Q: How does a binder cover a helical surface where greasy side chains sit among acidic ones? That is the problem posed by this type II peptidyl carrier protein from an unclassified Streptomyces.

Target: MIGPLWREEPDMRGASWDARLEAIVRENCPHLDDDVSLTADDLLVDLGLDSLAMAAIVVQTEETFGFVFPDDELTAETFATMGTVWEAVSRLLATAR

Starting nanobody: QVQLVESGGGLVQAGGSLRLSCAASGYTDGVFIYGWFRQAPGKEREGVAAMIVARGTALYADSVKGRFTISRDKGKNTVYLQMDSLKPEDTATYYCAAYVRLPSGRYPIQWGQGTQVTVSS

Predicted starting complex, target first:
Amino acid sequence: MIGPLWREEPDMRGASWDARLEAIVRENCPHLDDDVSLTADDLLVDLGLDSLAMAAIVVQTEETFGFVFPDDELTAETFATMGTVWEAVSRLLATAR
Amino acid sequence: QVQLVESGGGLVQAGGSLRLSCAASGYTDGVFIYGWFRQAPGKEREGVAAMIVARGTALYADSVKGRFTISRDKGKNTVYLQMDSLKPEDTATYYCAAYVRLPSGRYPIQWGQGTQVTVSS
Repeated sequence: MIGPLWREEPDMRGASWDARLEAIVRENCPHLDDDVSLTADDLLVDLGLDSLAMAAIVVQTEETFGFVFPDDELTAETFATMGTVWEAVSRLLATAR
Repeated sequence: QVQLVESGGGLVQAGGSLRLSCAASGYTDGVFIYGWFRQAPGKEREGVAAMIVARGTALYADSVKGRFTISRDKGKNTVYLQMDSLKPEDTATYYCAAYVRLPSGRYPIQWGQGTQVTVSS
């Protein structure tokens, strides 16, 4: 027998993301109050995301998760919401080896 | 400490161009992001361009994309903002900024004093 069966993948429809990513985003979005829940569809630009905050999030995410964003992922579309950021991070983690 | 000194601001007609410079000195080895912010009267300060130093990657606000270019002269520790196709709504005080990685693990932002850009129609 070759090893145990792997576990079922998490259901991502519930807008779950790694808590470390949320902490990074909260640190860099000055209008996001500590008592406000983030949803996958909240626009980060409405929470204070600008070009400098996006750059800081990129660097901190790369350091925290151990990968490098391709330059073509560094767009307003990628960083539009928590949902789009987590989709990009998840995809890049799956391809990082 | 990092010191940032902006220059190159002034009065320019709409459609014109201007190049801002930011001379960095001090603990520049700790800088991992350079950026340009602007603030118009009665508005919040907004980031318009950023450069991730290790990669040279530039990021822009949508309102300036295609018109503004951030660049760096590594040998002179100088960061530039080339502003083309200027519009009256680009009128603001422009600030150079640096994110500095300290040995303590803190990431303070150092600010310049600002330079005025006025775009007349």

A: It has to bury nonpolar atoms without stranding charges away from water or partners. Every structure here is modelled, and every binding outcome is a prediction. Numbering is sequential along each chain, with no antibody scheme. Each trial edits the best design so far, the parent.

Q: Is Phe32→Leu/Ile33→Val/Tyr107→Trp likely to harm binding?

A: No, it is predicted to help, and this becomes the parent. In CDR1, both smaller residues still touch target Val59, though Val33 gives up target Ala56. In CDR3, Trp107 lies against target Gln60 and Glu63, whereas tyrosine only grazes Glu63. The credit cannot be divided among the three.

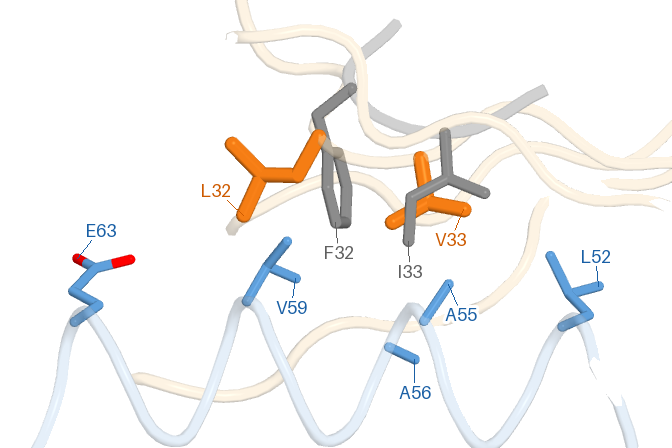
Ile33→Val and Phe32→Leu near target Ala55 and Val59, with old side chains gray, new ones orange and target residues blue. These views use one predicted model apiece and draw its polar contacts as dashes; the description keeps to bonds found in a majority of the models.

Q: What happens to affinity with Ile52→Trp/Tyr99→Gln?

A: Predicted affinity falls sharply. In the parent, CDR2's Ile52 covers target Val58 and Val59, while CDR3's Tyr99 meets target Leu52 and Ala56 and hydrogen-bonds to Asn28. The variant cannot be placed reliably, so crowding by tryptophan and lost ring packing are only guesses.

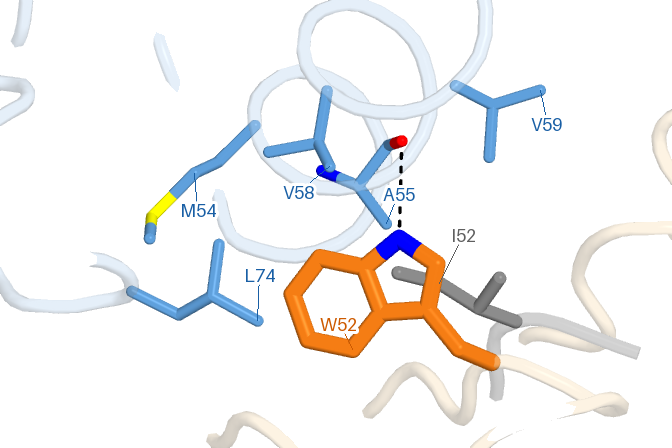
Ile52→Trp near target Val58 and Val59.

Q: True or false: Thr57→Ala/Arg101→Lys would outperform the parent.

A: False, they are predicted roughly to tie, so the parent stays. Ala57 in CDR2 drops threonine's hydrogen bond to target Asp71. Lys101 in CDR3 preserves arginine's salt bridge to target Glu63, suggesting that either positive side chain can serve.

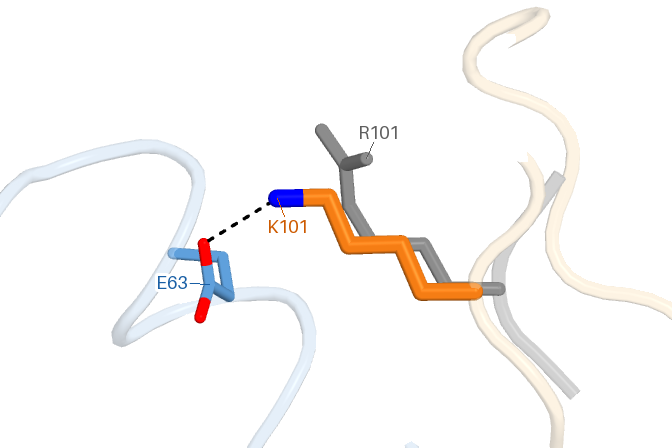
Arg101→Lys beside target Glu63.

Q: What does Ala50→Tyr do to affinity?

A: It greatly lowers predicted affinity. CDR2's Ala50 rests directly against target Leu52. No dependable pose emerges for the variant, but a ring probably cannot fit where that methyl group sits.

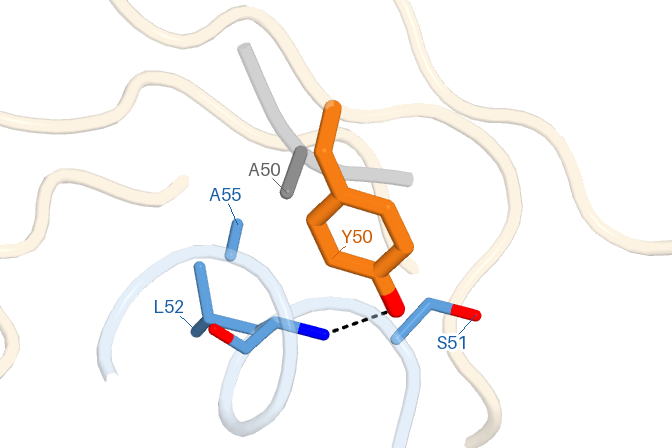
Ala50→Tyr near target Ser51, Leu52 and Ala55.

Q: Tell me whether Arg55→Gln binds better or worse than the parent.

A: Worse, as modelled. CDR2's Arg55 forms salt bridges with target Glu62 and Asp71 and a hydrogen bond to the target's Phe69 backbone. Glutamine hydrogen-bonds to Glu62 and that backbone, but forms neither bridge, so the missing charge is a likely cause.

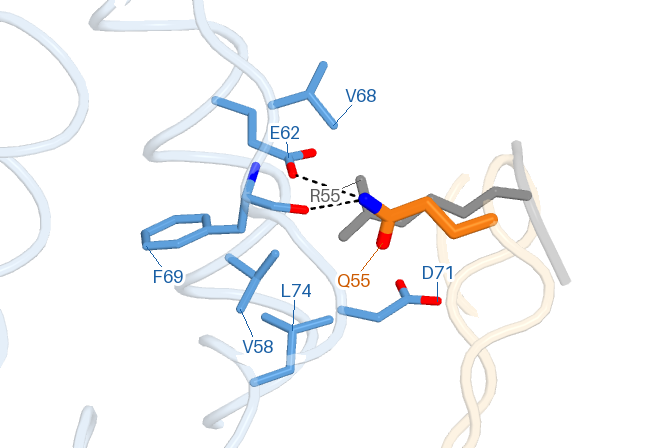
Arg55→Gln among target Glu62, Phe69 and Asp71.

Q: With Val33→Met, does the binder hold on any differently?

A: Yes, its predicted hold weakens. Val33 sits against target Ala55 and Val59. Methionine may be too long for that space, though its pose is too uncertain to tell.

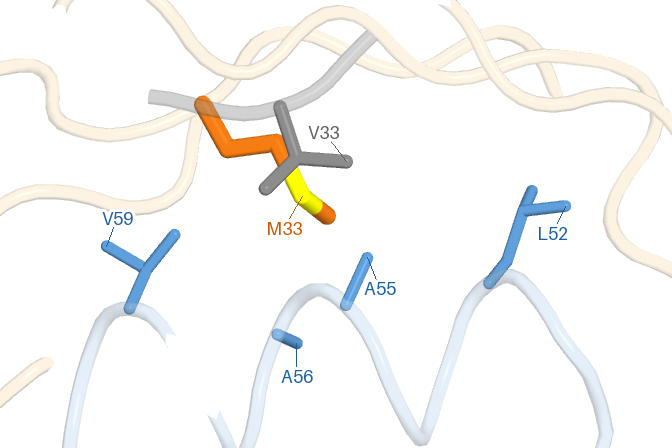
Val33→Met near target Ala55 and Val59.

Q: Is Leu32→Tyr/Thr57→Ser likely to be harmful?

A: No, the prediction is a gain, and both edits carry forward. Tyr32 keeps leucine's contact with target Val59, adds target Ala56 and hydrogen-bonds to target Gln60. Ser57 retains the bond to target Asp71. Tyrosine looks the likelier contributor, but is not tested alone.

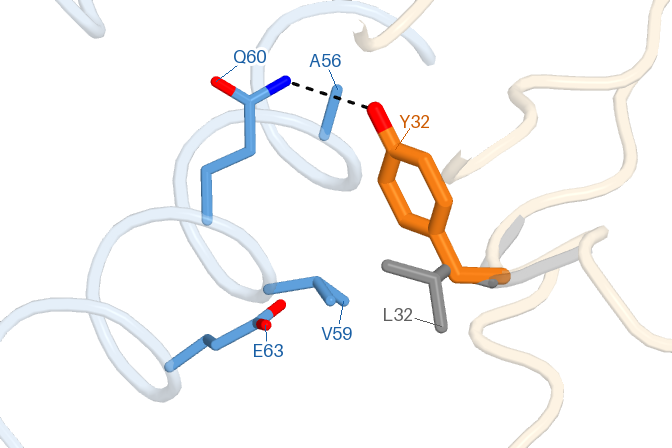
Leu32→Tyr near target Ala56, Val59 and Gln60.

Q: What happens to affinity when Trp107→Gln is introduced?

A: Computed affinity rises, making this the parent. Tryptophan's contacts with target Gln60 and Glu63 vanish, and glutamine finds no lasting partner. However, binder Arg106 now meets Gln60 and forms a salt bridge with target Glu27. Removing the bulky ring may let that neighbour reach in.

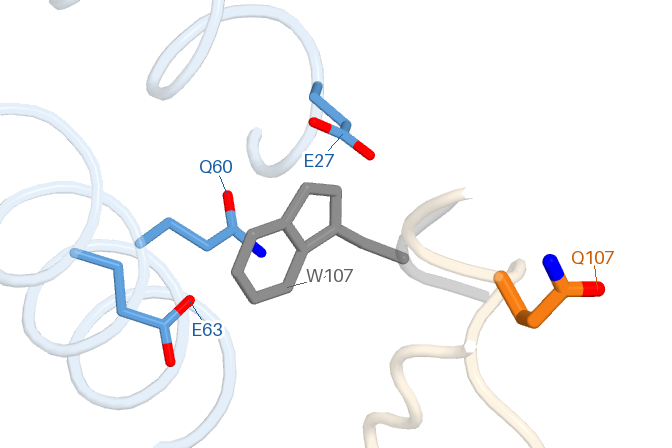
Trp107→Gln with target Glu27, Gln60 and Glu63.

Q: True or false: Tyr32→Asp/Arg55→Tyr would outperform the parent.

A: False, it is expected to do far worse. Asp32 still touches target Val59 but loses target Gln60. Tyr55 exchanges arginine's salt bridges and backbone bond for contact with target Val68. Both edits make the binder more negative, which probably suits this acidic surface poorly.

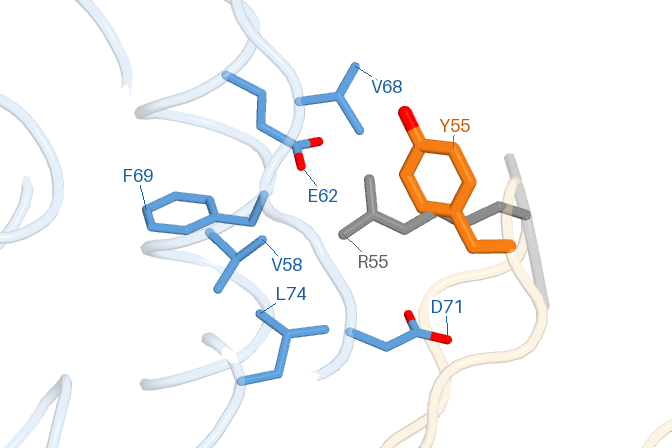
Arg55→Tyr among target Glu62, Val68 and Asp71.

Q: What does Ile52→Tyr/Arg55→Tyr do to affinity?

A: It lowers modelled affinity steeply. The edits replace both the isoleucine on target Val58 and Val59 and the arginine pairing with target Glu62 and Asp71. Without a trustworthy pose, the new contacts are unknown.

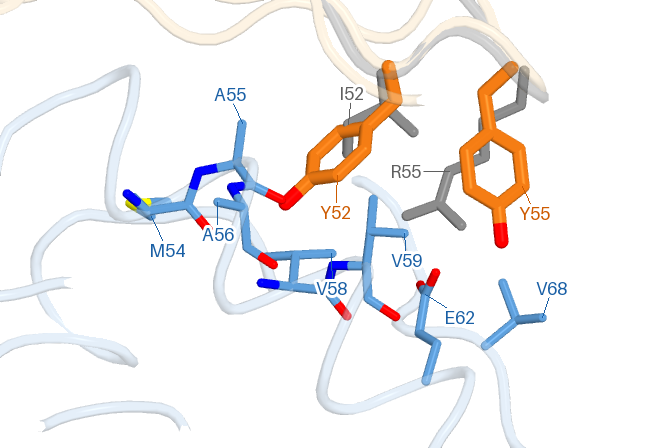
Arg55→Tyr and Ile52→Tyr, laid onto the parent's pose, near target Val58, Val59 and Glu62.

Q: Does Arg55→Gly/Leu59→Tyr leave binding better or worse?

A: Much worse, by prediction. In CDR2, Tyr59 covers target Met54 and Ala55 as leucine does, but Gly55 keeps none of arginine's contacts. Binder Ser57 also loses its bond to target Asp71. The missing arginine is the likelier cause, though tyrosine may contribute.

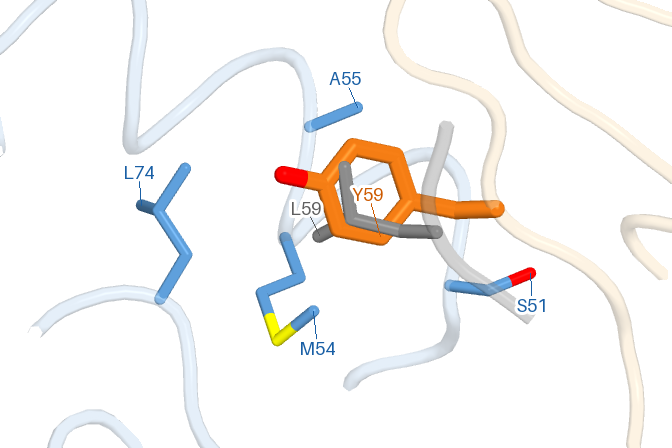
Leu59→Tyr near target Met54 and Ala55.

Q: If we swap in Arg101→Met, does the hold change?

A: Yes, it is predicted to loosen. Arginine lies along target Glu63 and pairs with its charge, while neutral methionine hardly reaches it. Length alone seems insufficient here.

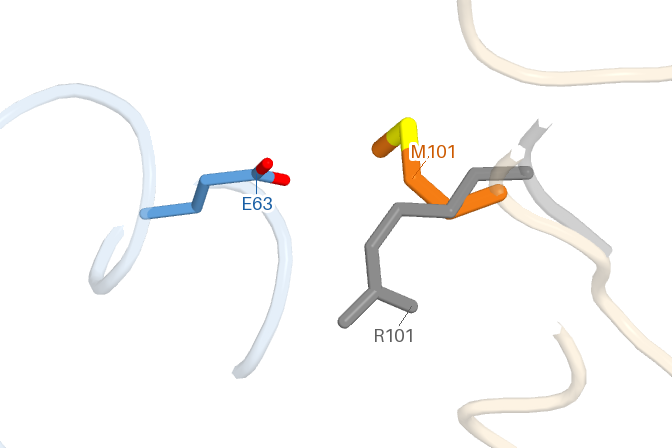
Arg101→Met beside target Glu63.

Q: Is Tyr99→Leu likely to hurt binding?

A: Yes, it is predicted to hurt. Leucine still touches target Leu52 and Ala56, so those contacts do not explain it. Elsewhere, the binder's framework Gly47 loses backbone hydrogen bonds to target Asp50 and Ser51, perhaps reflecting a shift in seating.

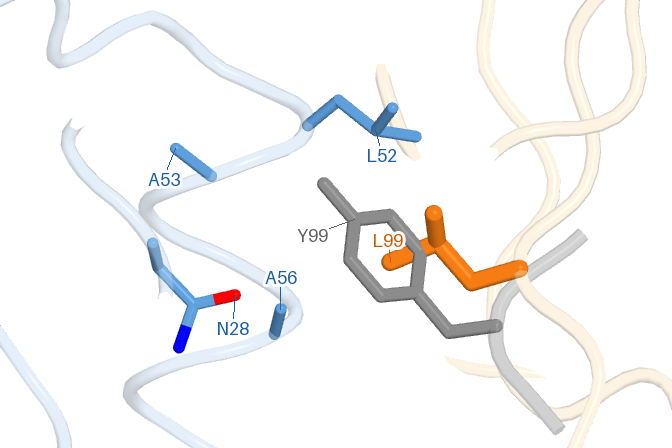
Tyr99→Leu near target Leu52 and Ala56.

Q: What happens to affinity with Gly35→Ser/Ile52→Ser?

A: Expected affinity drops a long way. In the parent, CDR1's Gly35 just brushes target Leu52, and Ile52 covers target Val58 and Val59. The variant's placement is uncertain, but small, polar Ser52 would plausibly cover those valines poorly.

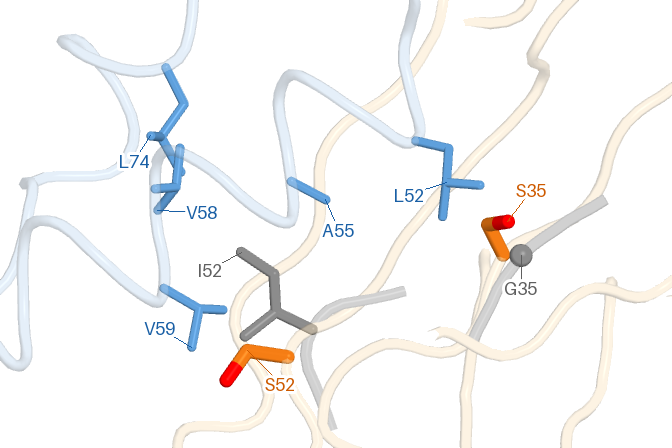
Ile52→Ser and Gly35→Ser near target Leu52, Val58 and Val59.

Q: True or false: Arg55→Lys/Tyr99→Phe/Arg101→Tyr would beat the parent.

A: False, it is predicted to underperform. Phe99 keeps tyrosine's contacts. Lys55 holds target Glu62 and Phe69 but misses Asp71, and Tyr101 touches target Glu63 without a salt bridge. Either lost charge pair could be responsible.

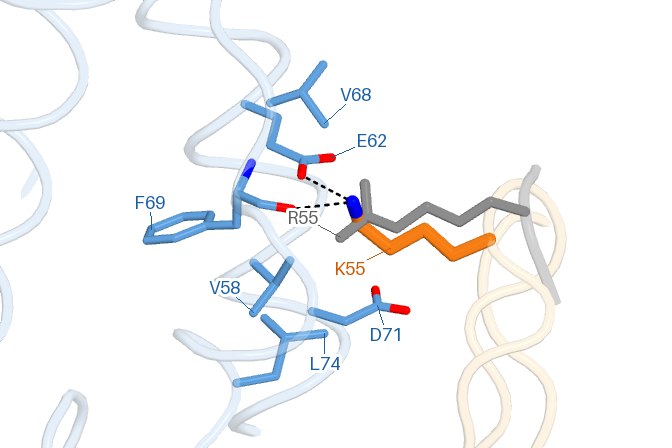
Arg55→Lys among target Glu62, Phe69 and Asp71.

Q: What does Tyr32→Ile/Ser57→Gln do to affinity?

A: It cuts predicted affinity severely. Gln57 retains the bond to target Asp71, but Ile32 only skims target Val59 and Gln60, without tyrosine's hydrogen bond. Binder Gly47 and Ala49 also lose their backbone bonds to the target's Asp50–Ser51 segment, so the disturbance may spread beyond the edits.

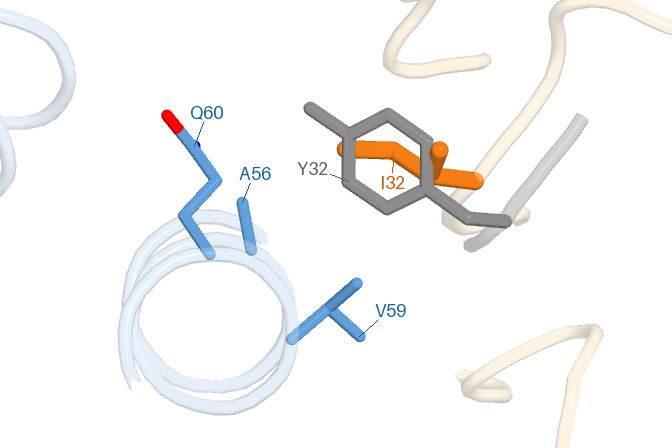
Tyr32→Ile near target Val59 and Gln60.

Q: Which design is best overall?

A: The one carrying Phe32→Tyr/Ile33→Val/Thr57→Ser/Tyr107→Gln, which has a confidently modelled interface and is predicted to bind far better than the start.

Its sequence: QVQLVESGGGLVQAGGSLRLSCAASGYTDGVYVYGWFRQAPGKEREGVAAMIVARGSALYADSVKGRFTISRDKGKNTVYLQMDSLKPEDTATYYCAAYVRLPSGRQPIQWGQGTQVTVSS

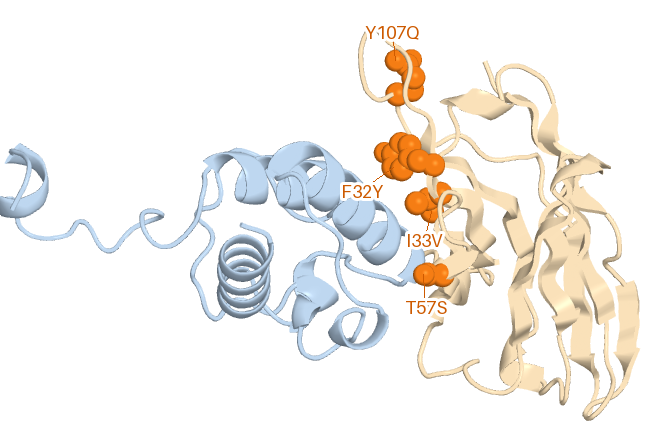
The final complex, with the target pale blue, the binder pale orange and side chains that differ from the start as orange spheres.

Q: What does this target want from a binder?

A: The predictions favor compact nonpolar side chains on the helix spanning target Leu52 to Val59, supplied by binder Val33, Ala50, Ile52 and Leu59. Beside them, they favor binder Tyr99 for packing and Tyr32 for packing plus a hydrogen bond to target Gln60.

For the acids, they favor positive partners: binder Arg55 for target Glu62 and Asp71, binder Arg101 (or perhaps lysine) for target Glu63, and binder Arg106 for target Glu27, with glutamine preferred over tryptophan at binder position 107.

They argue against enlarging binder positions 33 and 50 or neutralizing 55 and 101. Less directly, they discourage aromatic or small polar residues at binder position 52, and changes that unseat the framework's backbone bonds to target Asp50 and Ser51.